# Tuning a nanobody against a B12-binding domain protein

The starting design is a 116-residue nanobody, modelled against a B12-binding domain-containing protein from the Terrabacteria group.

Target sequence: MAQQRKKIKVLLAQFPLETHSRGMFTVAGQLRDAGMEVVLIGNELPERVIETAIQEDVDVIGISTYCGGELALGSDLLKAAEEKGIKDSTVFLMGGIFPPKDIPKLKEMGFSNTFLSATREEIVSCIEKAVAEKRGAS

Starting nanobody: QVQLQESGGGLVQPGGSLRLSCAASGDVSSITRMGWYRQSPGKQRELVATISSRGVIYHVYSVKGRFTISRENAKNAWYLQMNSLKPEDTGVYYCHASRLLLPSSWGQGTQVTVSS

The two are predicted to dock like this:
């Protein structure tokens, strides 16, 4: 018997000192309209993001950052995920504004995809693709 | 499908110990993480501890040092050893199986009551 596909559950968060939350609310609405479950939390340190992700049993963690720190805080996030046992089973995405030269570094550390555009129409298909790739690698 | 059955709950005095068991059947190989959650009356279900399929363990701060999650692969069983129990540990304890992009599963729950 084929197993039923579950709703993708996404945790959306911003790193500390981020002040631009409207894009995050818009993305949350778009993901919900596409049939995803969304847990939206405010500005949080990497450790708290990971603790919430475990509590809520999410499939995807999406981080928005506009004020720098993407490499250092992104690294802290993935380190916390590894230490708490969810890095292998969770898709990590980063959006916002950061130098394009950081994209390869973010991917190398474990972010499946990054978003630099103000256009959000492709976010749903990107999440679905990243989730499918993670399932296939398992 | 994964089916989970908890056992080992009961009434115990403060400072006592209990060992909860969770037996899994069905598509057990699809499980990526097992967890124990608890629910006190009037509160939301809260995480207690998890163990990943690779053996990485996480305990929430309030139980660290007192509770130990473990796994027995040969029996498809997971355990929560609870020592130094306190009245605030009282609640219904549930095991939970996370599966990558498949529906998760909850057990029916087992009651733990810590009272003198």

None of these nanobodies has been made or assayed, so every structure and binding effect is a prediction. Numbering runs sequentially along each chain and follows no antibody scheme.

The nanobody engages with both its framework and its CDR loops. Framework residues Y37, R45 and L47 meet the target helix bearing I54 and Q55. Nearby, binder R33, H96 and S98 gather around target D57. CDR2 lies against target K84, G85 and D88, while CDR3 reaches the target's N-terminus and the helix carrying V131, K134 and R135. This design is our first lead, and each mutant is built on and compared with the current lead.

## L100R

Q: L100 in CDR3 rests against target S89, K134 and R135. Is the L100R mutant a stronger or weaker binder than the current lead?

A: Weaker, by prediction. Arginine keeps target K134 and R135 but trades S89 for S138, and binder R45 loses its backbone hydrogen bond to target Q55. A positive charge probably sits poorly beside two basic residues.

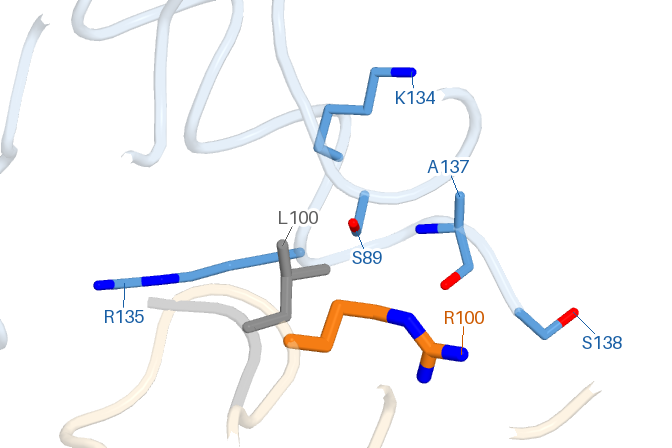
L100R beside target S89, K134, R135 and S138, with the old side chain gray, the new one orange and target residues blue. Only one of the repeated predictions is pictured each time, with dashes for its possible hydrogen bonds; the discussion ignores those that don't recur across predictions.

## T50D

Q: T50 in CDR2 only grazes target I54. Were the binder to carry T50D, how would it fare?

A: Likely far worse than the current lead. No reliable bound arrangement emerges, so contacts cannot be read. Burying a carboxylate beside hydrophobic isoleucine may be too costly.

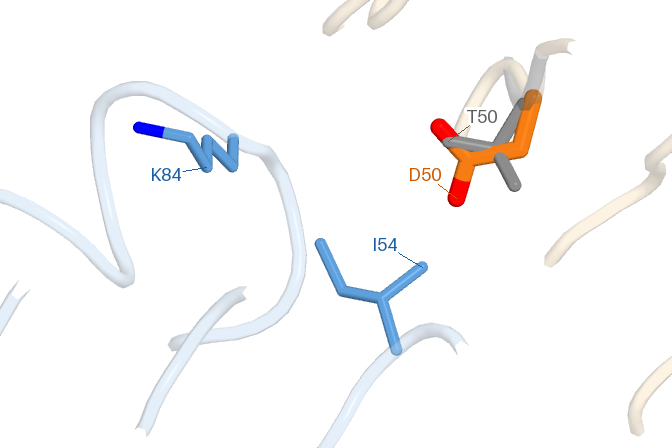
T50D overlaid on the lead's pose, near target I54 and K84.

## T32P

Q: T32 in CDR1 has no consistent target partner. Does T32P bring about stronger binding?

A: No, predicted binding weakens sharply, and the nanobody's placement becomes uncertain. Proline restricts the backbone and might disturb the neighboring binder residue, R33.

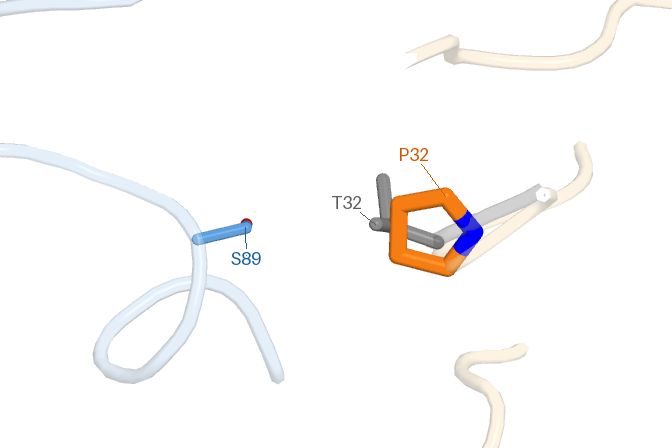
T32P overlaid on the lead's pose, near target S89.

## Y58L

Q: Y58 in CDR2 lies against target I54 and K84. True or false: Y58L would cost some binding.

A: True, a large loss is predicted, with no dependable model of the complex. Leucine probably cannot replace the reach and broad face of the aromatic ring.

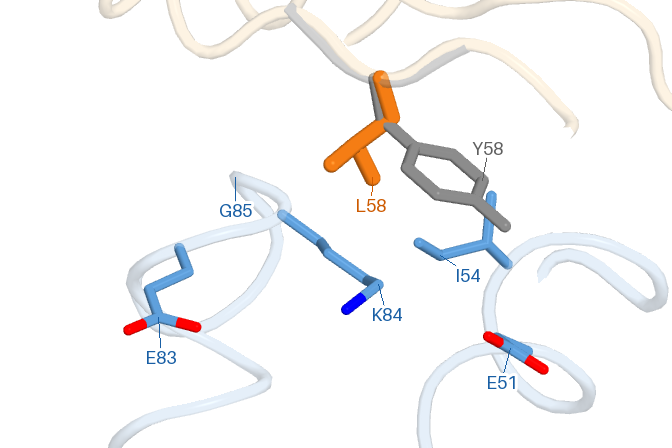
Y58L overlaid on the lead's pose, near target E51, I54 and K84.

## R54W

Q: R54 in CDR2 touches target D88 and forms a salt bridge with it. Is R54W a stronger or weaker binder?

A: Much weaker in the prediction, which yields no convincing binding position. Tryptophan is bulky and uncharged, so losing the ion pair is a plausible cause.

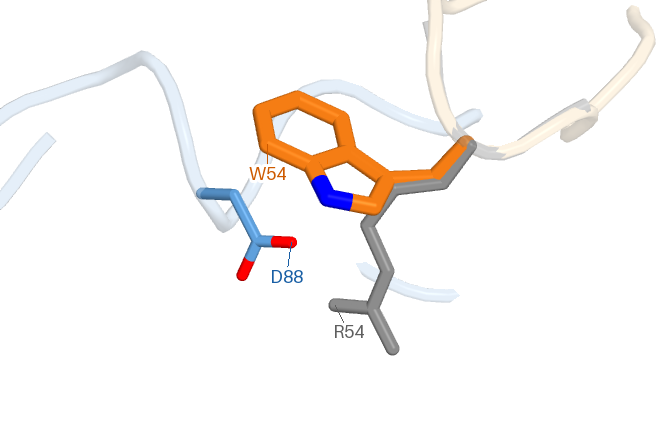
R54W overlaid on the lead's pose, near target D88.

## S52K

Q: S52 in CDR2 just brushes target G85. How would a binder carrying S52K fare?

A: Likely far worse, and its placement is unresolved. A long lysine may crowd this target loop, or be repelled by the loop's K87 and the adjacent K84.

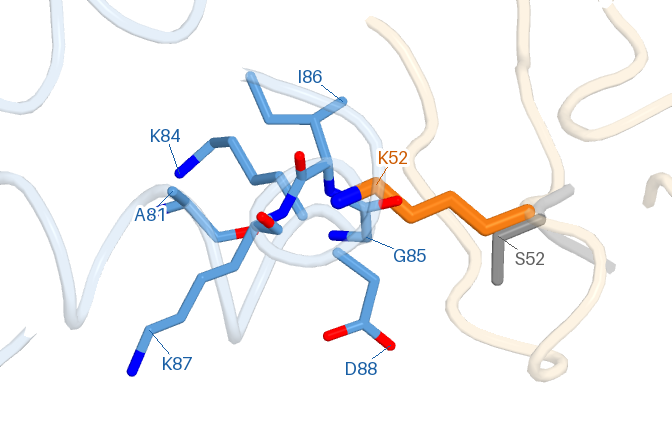
S52K overlaid on the lead's pose, near target K84, G85, K87 and D88.

## L102T

Q: L102 in CDR3 leans on target Q3. Does L102T strengthen binding?

A: No, computed binding falls steeply, leaving no trustworthy structure to inspect. The shorter, beta-branched threonine may cover less surface or reshape CDR3.

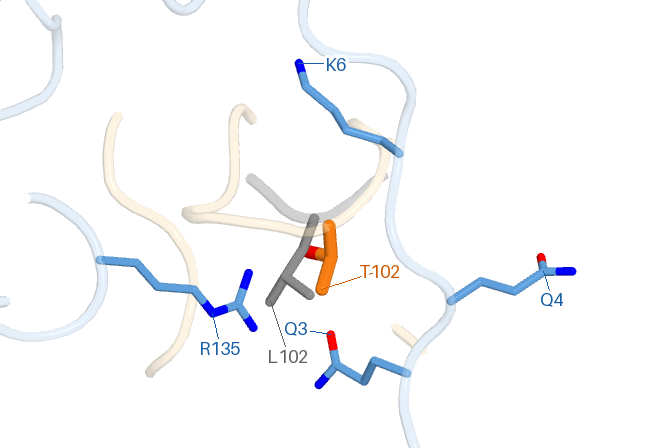
L102T overlaid on the lead's pose, near target Q3, Q4, K6 and R135.

## S104D

Q: S104 in CDR3 makes glancing contact with target D57. True or false: S104D would cost some binding.

A: True, the expected loss is large, and no clear docking emerges. Repulsion between the new aspartate and target D57 is a reasonable guess.

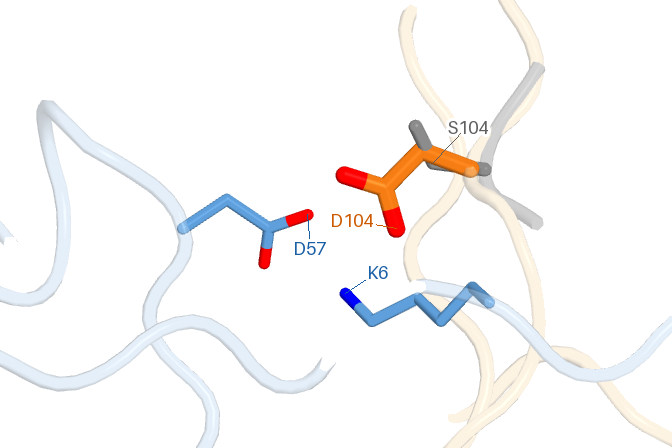
S104D overlaid on the lead's pose, near target K6 and D57.

## T32V

Q: Binder T32, which lacks a steady contact, now becomes the similarly shaped but nonpolar valine. Is T32V stronger or weaker?

A: Neither, it is predicted to be about on par. Valine meets target S89, while binder L100 loses touch with target K134 and R135, so the changes may cancel. The starting design remains the current lead.

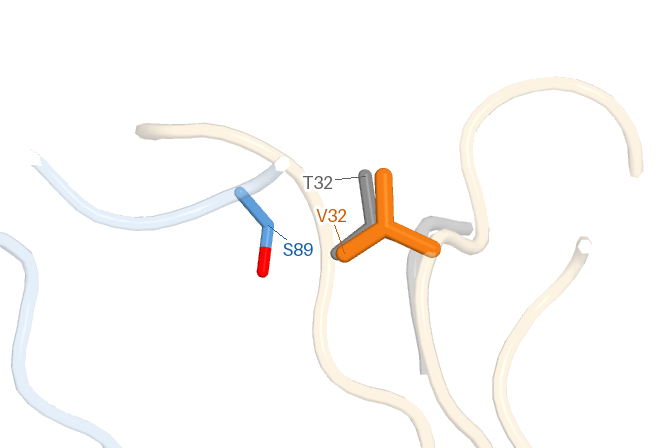
T32V beside target S89.

## L100F

Q: Binder L100 contacts target S89, K134 and R135. Were the binder to carry L100F, how would it fare?

A: Likely better than the current lead. Phenylalanine retains those partners and also reaches V91 in a target strand, while binder T32 settles against target S89. The ring probably fills the space better, lying along the hydrocarbon portions of lysine and arginine without adding charge. L100F is carried forward as the new lead.

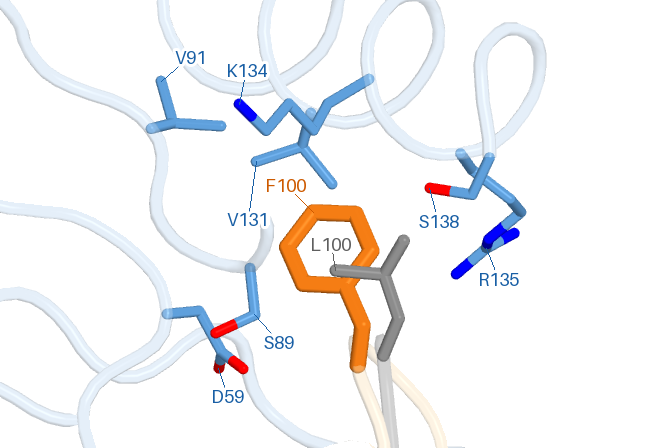
L100F among target S89, V91, K134 and R135.

## P103L

Q: P103 in CDR3 sits against target Q4. Does P103L bring about stronger binding than the L100F lead?

A: No, modelled binding weakens greatly, and the complex cannot be placed with confidence. Proline's rigidity may be what holds CDR3 in shape.

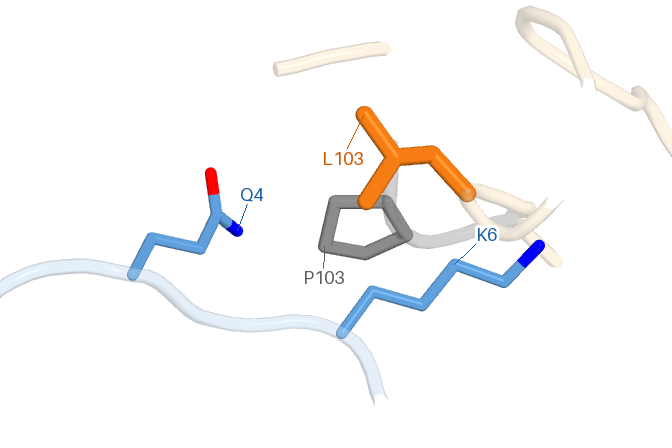
P103L overlaid on the lead's pose, near target Q4 and K6.

## R33K

Q: R33 in CDR1 forms a salt bridge with target D57 and touches target I86. True or false: R33K would cost some binding.

A: True, and the predicted loss is large. Lysine keeps both interactions, so the contacts do not explain it. Perhaps arginine's flat guanidinium group offers a geometry that charge alone cannot supply.

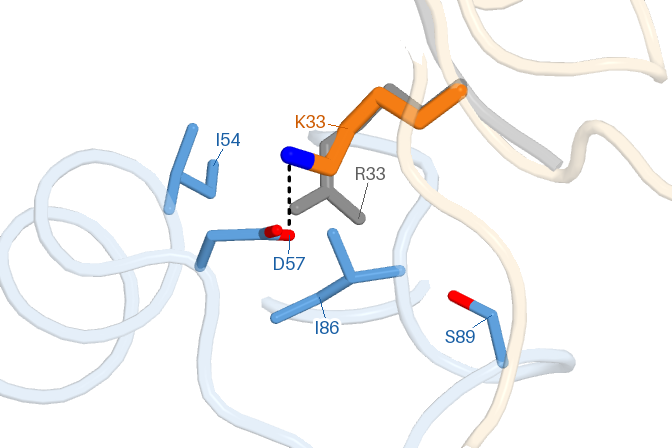
R33K among target I54, D57, I86 and S89.

## S52N

Q: In the current lead, binder S52 rests on target G85. Is S52N a stronger or weaker binder?

A: Stronger, by prediction. Asparagine keeps that contact and hydrogen-bonds to the glycine's backbone. Binder R54 also gains a salt bridge with target E82, and binder L101 a backbone hydrogen bond to target R135. A compact, neutral amide seems to suit this exposed backbone where lysine does not. S52N joins L100F in the current lead.

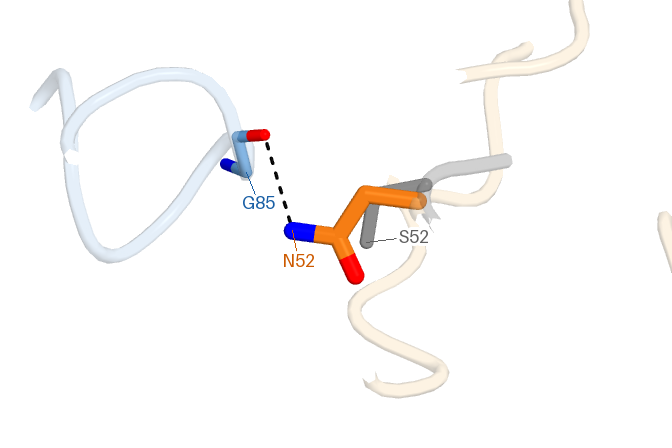
S52N beside target G85.

## P103L on the S52N+L100F background

Q: Binder P103 now only skims target Q4 and K6. How would P103L fare here?

A: Likely far worse, again without a credible bound structure. Because the direct contact is so light, this supports the idea that proline matters through loop shape.

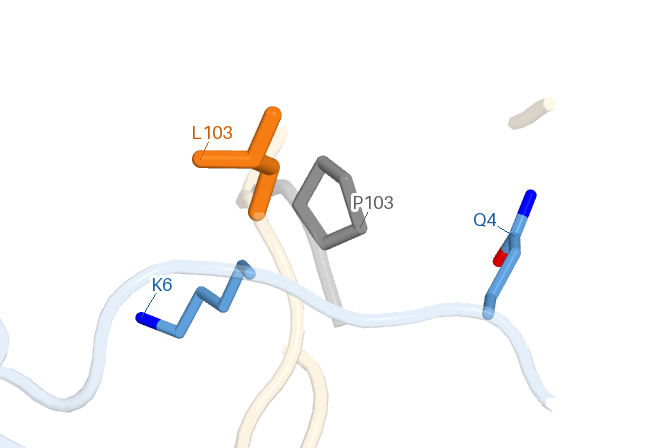
P103L overlaid on the S52N+L100F pose, near target Q4 and K6.

## S98R

Q: S98 in CDR3 hydrogen-bonds to target D57. Does S98R bring about stronger binding?

A: No, predicted binding weakens. Arginine presses against target D57, forms salt bridges with D57 and D59, and hydrogen-bonds to the target backbone at V58 and S89. Binder Y37 loses its packing against target Q55. These contacts do not readily explain the decline, but burying a large charged group may cost more than its new bonds repay.

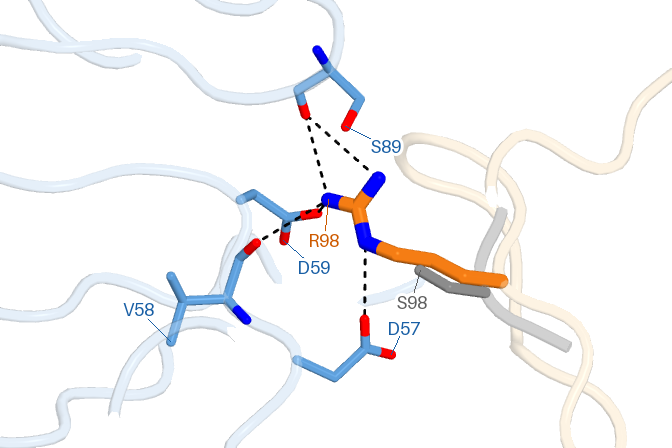
S98R among target D57, V58, D59 and S89.

## F100I

Q: In the current lead, binder F100 touches target S89, K134 and R135, though no longer V91. True or false: F100I would cost some binding.

A: False, predicted binding is about the same. Isoleucine keeps those partners and adds a backbone hydrogen bond to target R135. Binder L102 gains contact with target R135, while binder L101 loses target D59. An aromatic ring thus seems optional in this background. The lead keeps F100.

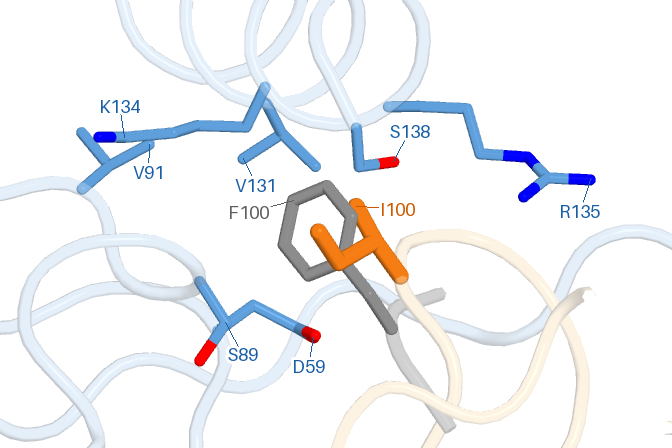
F100I among target D59, S89, K134 and R135.

## The design with S52N+L100F

The best design overall carries S52N+L100F and is predicted to bind far better than the start, although its modelled interface is only moderately certain.

Final nanobody: QVQLQESGGGLVQPGGSLRLSCAASGDVSSITRMGWYRQSPGKQRELVATINSRGVIYHVYSVKGRFTISRENAKNAWYLQMNSLKPEDTGVYYCHASRFLLPSSWGQGTQVTVSS

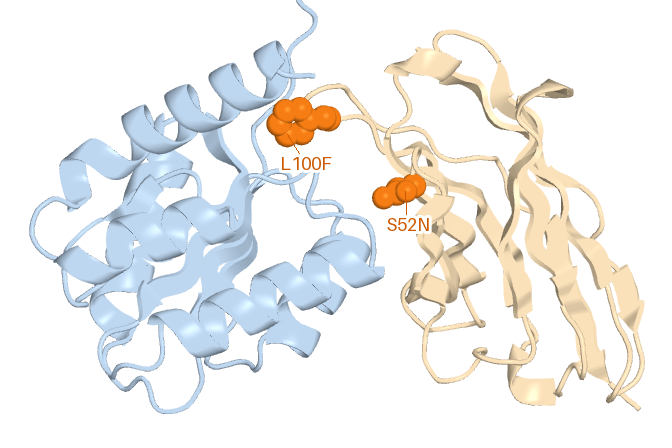
The whole final complex, with the target pale blue, the binder pale orange and the S52N and L100F side chains as orange spheres.

## What this target wants from a binder

The predictions favor a specific polar arrangement around target D57: arginine at binder position 33 and a small serine at 98, with H96 alongside. Along target E82 to D88, they favor asparagine at binder position 52 to bond with the backbone, arginine at 54 to pair with the acids, and tyrosine at 58 to span target I54 and K84.

Beside target K134 and R135, they favor a hydrophobic side chain at binder position 100, with phenylalanine and isoleucine comparable once N52 is present. Binder Y37, R45, L47, V56, H96 and L101 also form the modelled interface, but no mutant probes their preferences.

The predictions argue against aspartate at binder positions 50 and 104, long positive side chains at 52, 98 and 100, and proline at 32. They also favor keeping binder L102 and P103, whose modest contacts may understate their role in shaping CDR3.